Scientist: The target is a DUF3969 domain-containing protein from Psychrobacter: MNSNDMIVSTFLIGIIRLLRLGEISIDQAHFLIFCPGALSRIEENNDLKGLAPIITQALELEDILSILGIEKYQQELTQLEQILVKRLTFDGHEFL

The starting nanobody, numbered sequentially along its chain, is: EVQLVESGGGLVQAGGSLRLSCVASGITIESNFMAWYRQPPGNERDWVATIFPSSTSYADSVKGRFTVSRDNAKNTLYLQMNSLEPEDTATYYCWDFVRSIWGQGTLVTVSS

Structure prediction before any mutation:
Amino acid sequence: MNSNDMIVSTFLIGIIRLLRLGEISIDQAHFLIFCPGALSRIEENNDLKGLAPIITQALELEDILSILGIEKYQQELTQLEQILVKRLTFDGHEFL
Amino acid sequence: EVQLVESGGGLVQAGGSLRLSCVASGITIESNFMAWYRQPPGNERDWVATIFPSSTSYADSVKGRFTVSRDNAKNTLYLQMNSLEPEDTATYYCWDFVRSIWGQGTLVTVSS
């Protein structure tokens, strides 16, 4: 995993944590990173394209909230955060 | 060591079905973020489907025709492909998000 992937992964964890805490809305997160435009830029970048699937999954968050409700939405956010942390700490970067 | 081994590919007529398998060793797939990709002949790898513990997502070109699933007891990821089209001809790969590991791939050929 390269340094650009680690920086964006850490940014994603931050956004997800802010969503979990209710400090930003899903609309704000979509404006920042969870949008088709950002996904396209990530897919085109060899350093970042490994993150494309998790951003694709995050595009579903608004539907999860509106259709399945707040409990499922919070569960999905928790699982996304956990898998991103696992990715960062697996490569031996436990103190990032 | 972590390995992903795909199987189930072959030659099938248009309109047919196949089920691909990806057996994982060295990792547990239950809580993992896994995906299927495909690489058509002479082209780049394209995302097909993603499975996460409580949700799935699909590329528009395969929605309604392909289903990703897992069997945690067998540590195996599946891709059920229905209503196959010649455009689905590709080598299919499973992929692990945490370690960015690919399998060796399994060839699917859909004849018209």
């Amino acid at each position: 995993m390269n340094s650009n992937d680690m920086i964006v992964s850490t940014f994603l964890i931050g956004i997800i944590r802010l969503l979990r805490l209710g400090e930003i809305s899903i609309d704000q997160a979509h404006f920042l990173i969870f949008c088709p435009g950002a996904l396209s830029r990530i897919e085109e970048n060899n350093d970042l394209k490994g993150l494309a699937p998790i951003i694709t999954q995050a595009l579903e968050l608004e539907d999860i909230l509106s259709i399945l409700g707040i409990e499922k939405y919070q569960q999905e956010l928790t699982q996304l955060e956990q898998i991103l942390v696992k990715r960062l700490t697996f490569d031996g970067h436990e103190f990032l | 060591e972590v390995q992903l081994v795909e199987s189930g590919g072959g030659l099938v007529q248009a309109g047919g079905s196949l089920r691909l398998s990806c057996v994982a060793s060295g990792i547990t797939i239950e809580s993992n973020f896994m995906a299927w990709y495909r690489q058509p002949p002479g082209n780049e790898r394209d995302w097909v489907a993603t499975i996460f513990p409580s949700s799935t997502s699909y590329a528009d070109s395969v929605k309604g025709r392909f289903t990703v699933s897992r069997d945690n007891a067998k540590n195996t990821l599946y891709l059920q492909m229905n209503s196959l089209e010649p455009e689905d001809t590709a080598t299919y790969y499973c992929w692990d998000f945490v370690r960015s590991i690919w399998g060796q791939g399994t060839l699917v050929t859909v004849s018209s």

All structures and binding outcomes here are computed predictions, not laboratory measurements.

What happens with the binder swaps F33->L and F52->L?

Colleague: The pair outperforms the start in silico and is kept. In CDR1, L33 still meets target P53, I54 and I83 but leaves Q57. In CDR2, L52 retains target L80 and I83, trading E76 and Q79 for Q57. Binder S31 also gains a backbone hydrogen bond to target K86. Leucines may fit this hydrophobic helical surface more easily than rings, though neither swap is isolated.

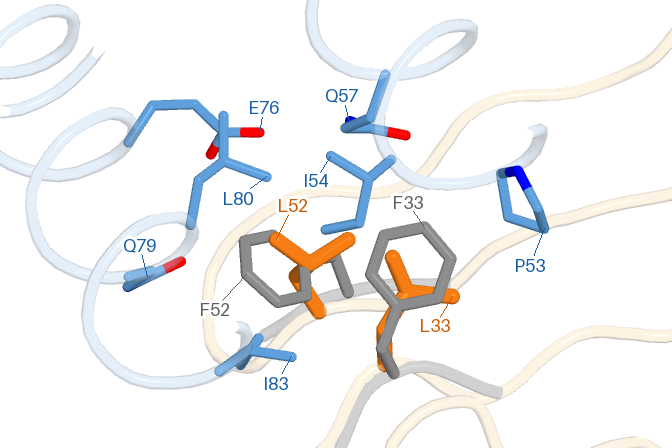
F33->L and F52->L near target I54, L80 and I83, with old side chains gray, new ones orange and target residues blue. Here and below, any dashes link polar atoms that lie close in one sampled model; the text follows the consensus of the predictions, so the two can differ.

Scientist: What about S31->N with S55->M?

Colleague: That underperforms the best design so far in silico. N31 preserves the backbone bond to target K86. M55 replaces hydrogen bonds to target Q57 and E76 with packing against E60, I64 and E76, while the binder's new leucines lose some contacts. The longer methionine may nudge them out of place.

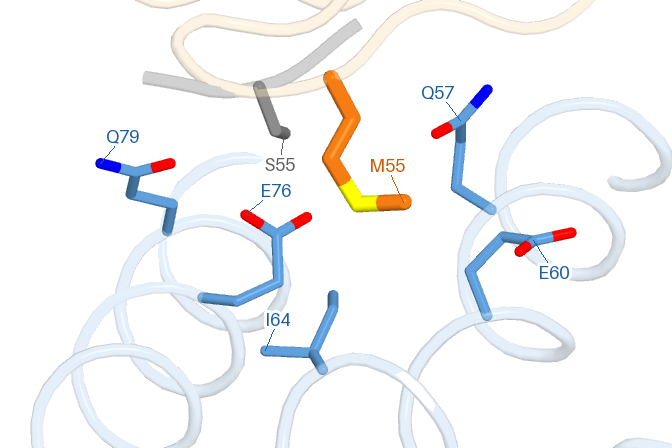
S55->M beside target Q57, E60, I64 and E76.

Scientist: And S54->I with F97->H?

Colleague: It underperforms badly in silico, and no reliable complex is predicted. Beforehand, binder S54 hydrogen-bonds to target Q79, and F97, in CDR3, nestles among target L51, I54, I83, L84 and R87. Histidine may be too polar for that largely hydrophobic pocket, and isoleucine cannot make serine's side-chain bond.

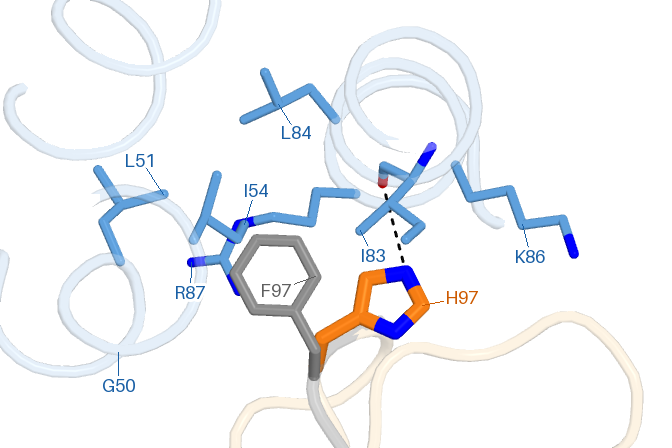
F97->H among target L51, I54, I83, L84 and R87.

Scientist: How do the binder swaps T56->D and F97->W fare?

Colleague: In silico, they underperform. Binder position 56 only grazes target Q57 either way. W97 keeps much of the pocket and hydrogen-bonds to the backbone of target G50, but loses target L51 and the backbone bond to R87. Binder L33, L52 and S100 also lose contacts, suggesting that the larger ring disturbs the surrounding fit.

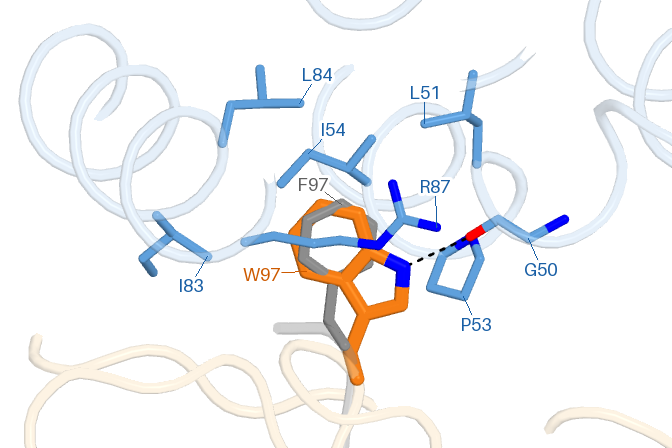
F97->W with target G50, L51, I54 and R87.

Scientist: What comes of L33->P, P53->M and S54->R in the binder?

Colleague: This trial underperforms by a wide margin in silico. The original residues touch target P53, I54, Q79 and I83, but the variant has no dependable placement to compare. Adding one proline and removing another could reshape both loops.

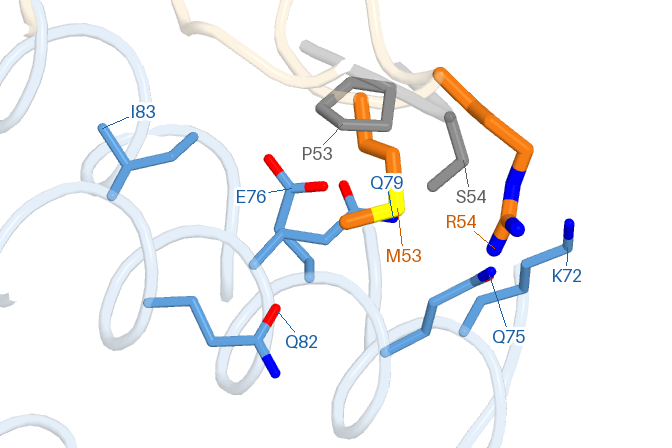
S54->R and P53->M, overlaid on the earlier pose, near target E76, Q79 and I83.

Scientist: Suppose S54->R comes with F97->V?

Colleague: The variant underperforms heavily in silico, with no trustworthy pose. Valine is hydrophobic but probably too short to fill phenylalanine's pocket. Arginine may also disrupt the bond from binder position 54 to target Q79.

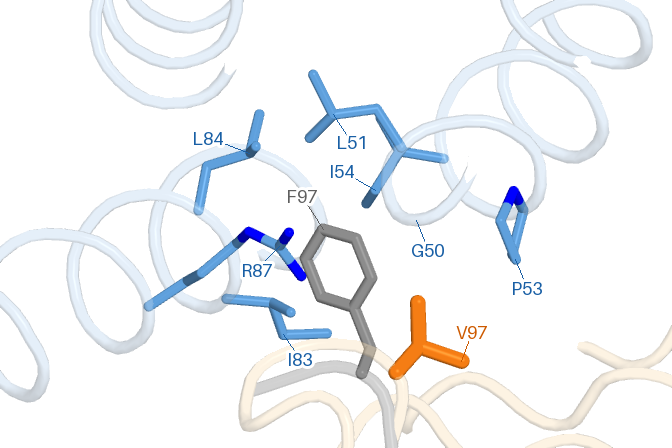
F97->V, overlaid on the earlier pose, among target L51, I54 and I83.

Scientist: What does S57->T do alone?

Colleague: It performs about the same in silico, so serine stays. In CDR2, threonine keeps the hydrogen bond to target Q57 and adds packing against E60, with no evident benefit.

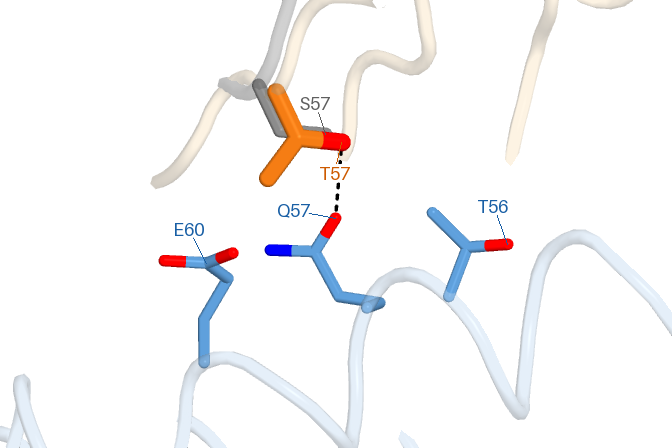
S57->T beside target T56, Q57 and E60.

Scientist: How about L52->S, F97->T and R99->G?

Colleague: Together they greatly underperform in silico. S52 loses target L80 and I83. T97 keeps the backbone bond to target R87 but packs only against I54, and G99 scarcely reaches target F90, where arginine rests beforehand. Smaller side chains seem to remove more packing than new contacts elsewhere can replace.

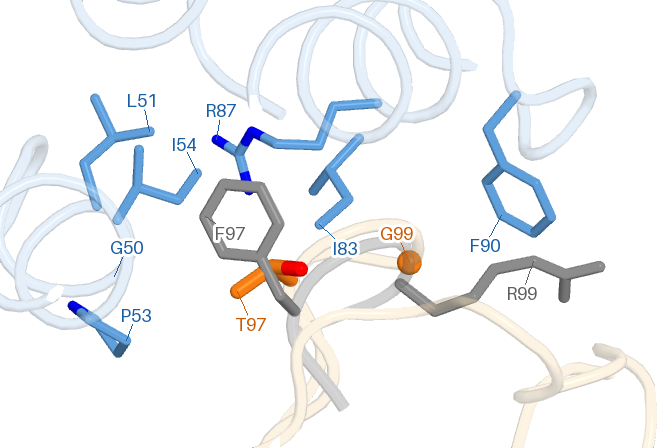
F97->T and R99->G near target I54, R87 and F90.

Scientist: And binder P53->G, S54->E and S57->T?

Colleague: This combination outperforms in silico and becomes the best design so far. G53 and E54 give up target Q79, and T57 hydrogen-bonds to target T56 instead of Q57. The binder shifts, bringing its A35 against target P53 and its Y37 against target K49, while losing contacts with target E76, L80 and K86. A more flexible CDR2 may permit the move, but these exchanges don't clearly explain the gain.

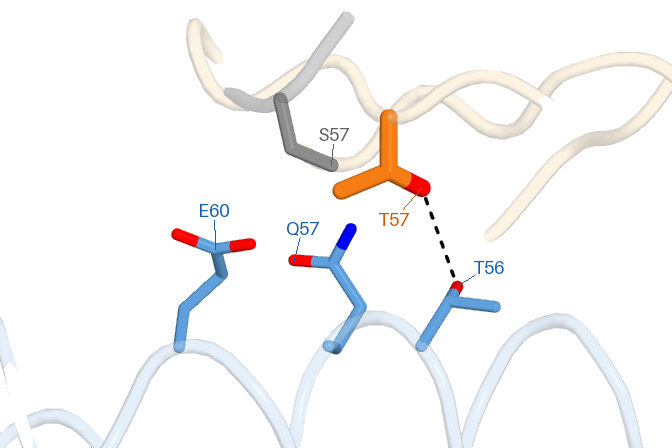
S57->T with target T56, Q57 and E60.

Scientist: From there, what about F97->T with R99->S?

Colleague: It underperforms severely in silico. S99 still touches target F90, and T97 retains the backbone bond to target R87, but phenylalanine's pocket packing gives way to contact with target P53. The backbone bond is apparently insufficient without the ring.

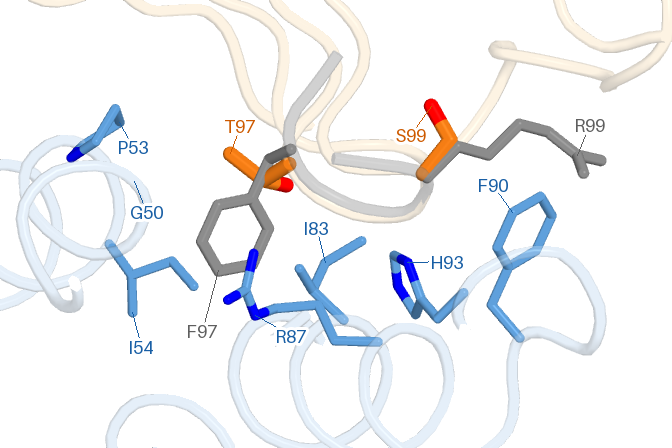
F97->T and R99->S near target P53, R87 and F90.

Scientist: What is predicted for L52->E, T57->I and F97->E?

Colleague: They underperform drastically in silico, leaving the binder's position uncertain. Binder L52 and F97 both lie against target I83 and its neighbors, where burying carboxylates would probably be costly. I57 also lacks a hydroxyl to bond with target T56.

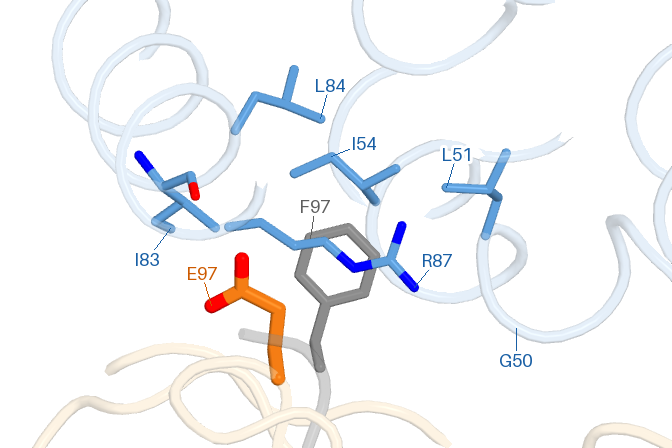
F97->E, overlaid on the earlier pose, among target L51, I54, I83 and L84.

Scientist: And A35->V with S100->D?

Colleague: That pair outperforms in silico, and both carry forward. V35 keeps alanine's contact with target P53, offering more hydrophobic surface, while D100 loses serine's hydrogen bond to target R87. Binder L52, S55 and T57 now engage target L80, E76 and Q57, respectively, although binder L33 and Y37 lose contacts. The benefit may come from reseating CDR2, and either swap could be responsible.

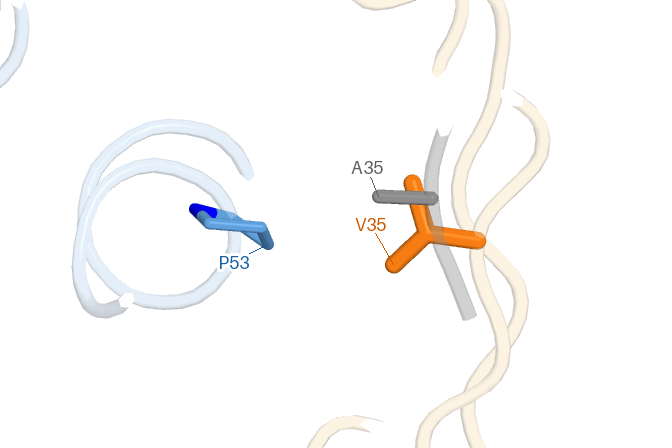
A35->V beside target P53.

Scientist: What does S55->G do?

Colleague: Glycine underperforms serine in silico. The hydrogen bond to target E76 disappears, leaving a glancing contact with target Q57. This single swap suggests that the hydroxyl is useful here, though glycine may also loosen the loop.

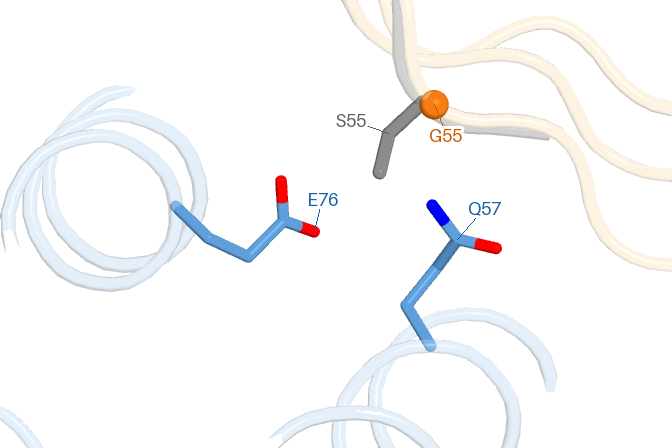
S55->G near target Q57 and E76.

Scientist: How do S55->F, F97->D and V98->M fare?

Colleague: In silico they underperform sharply, and no convincing complex emerges. They remove the hydroxyl facing target E76, put charge at the pocket position and replace a valine lying against target I83, K86, R87 and F90. Any of these could contribute.

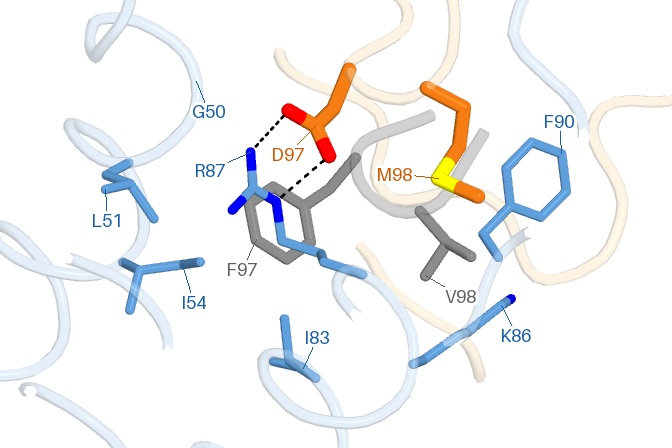
F97->D and V98->M near target I54, I83, K86 and F90.

Scientist: What about F97->Y with V98->F?

Colleague: This pair also underperforms greatly in silico, without a reliable pose. Tyrosine's hydroxyl may not suit the pocket by target L51 and I54, or F98 may crowd valine's place by target K86 and F90. The trial cannot separate them.

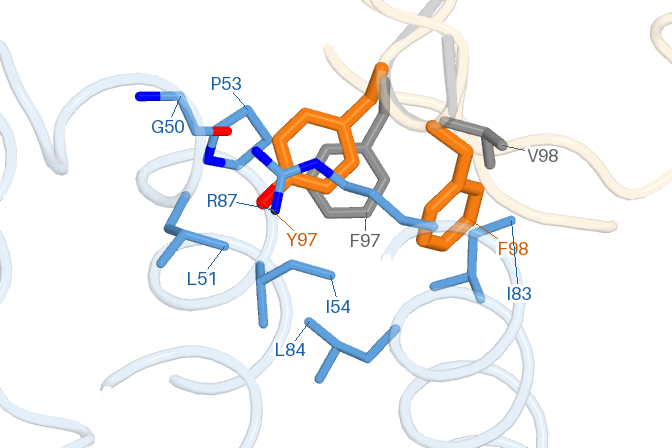
F97->Y and V98->F, overlaid on the earlier pose, near target L51, I54, I83 and R87.

Scientist: And W95->T alone?

Colleague: It underperforms by a large margin in silico, and the binder can no longer be placed with confidence. W95, in CDR3, covers target G50, where the absence of a side chain lets a broad ring approach the helix. Threonine probably cannot span that space, and tryptophan may also support its own loop.

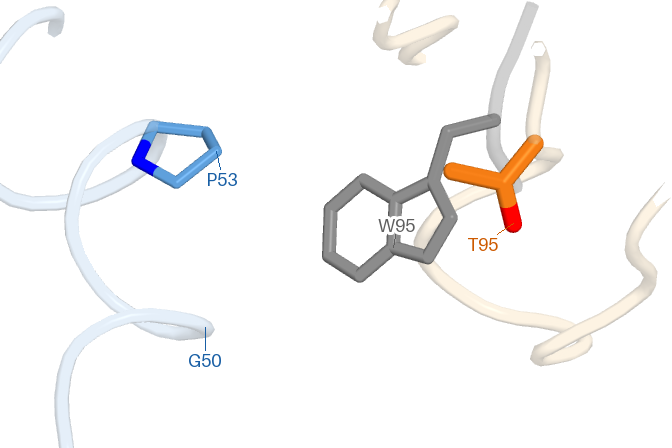
W95->T beside target G50 and P53.

Scientist: What happens with N32->D?

Colleague: Aspartate outperforms asparagine in silico and is kept. In CDR1, N32 only brushes target I83 and K86, whereas D32 forms a salt bridge with that lysine. Adding a complementary charge with almost no change in size likely explains the gain.

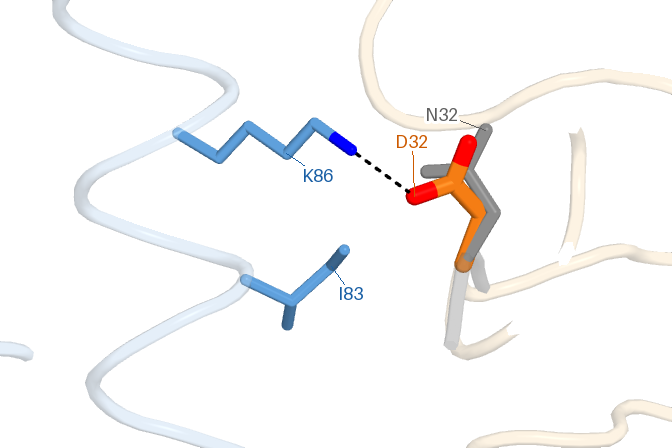
N32->D near target I83 and K86.

Scientist: How about L33->F with V98->F?

Colleague: The variant underperforms heavily in silico and has no credible docking. Binder L33 and V98 both touch target I83, so two rings could overcrowd that area. The starting design accommodates F33, which casts suspicion on F98 without isolating it.

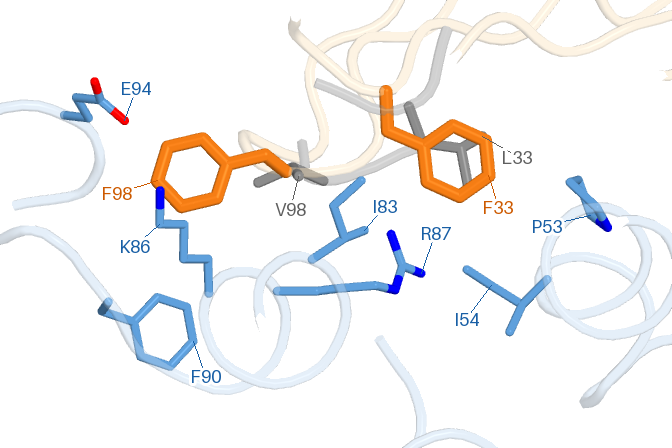
L33->F and V98->F near target I54, I83, K86 and F90.

Scientist: And E54->D?

Colleague: It comes out roughly level in silico, so glutamate stays. Either acid only skims target Q79, so shortening the side chain probably changes little.

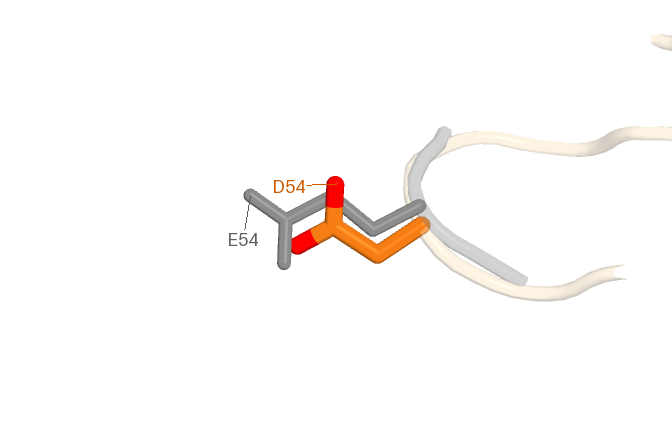
E54->D, with no target residue close enough to draw.

Scientist: Which design is best overall?

Colleague: The binder carrying N32->D, F33->L, A35->V, F52->L, P53->G, S54->E, S57->T and S100->D, which far outperforms the start in silico and has a confidently predicted interface: EVQLVESGGGLVQAGGSLRLSCVASGITIESDLMVWYRQPPGNERDWVATILGESTTYADSVKGRFTVSRDNAKNTLYLQMNSLEPEDTATYYCWDFVRDIWGQGTLVTVSS

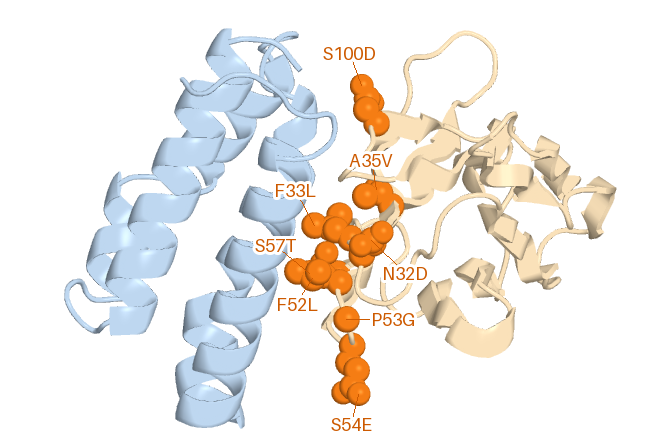
The final complex, with the target pale blue, the binder pale orange and side chains that differ from the start as orange spheres.

Scientist: What does this target want from a binder?

Colleague: The predictions favor closely fitted hydrophobic packing on its helices. CDR3 supplies F97 for the pocket of target L51, I54, I83 and R87, a broad W95 over target G50, and a compact V98 beside target F90. Moderate aliphatic side chains at binder positions 33, 35 and 52 cover target I83, P53 and L80.

Around that core, they favor an acid at binder position 32 facing target K86, and small hydroxyl side chains at 55 and 57 for target E76 and Q57. They argue against shrinking W95, removing the hydroxyl of S55 or replacing F97. Every variant lacking that phenylalanine underperforms, as does every one with a bulkier residue at binder position 98, though those swaps always come with others.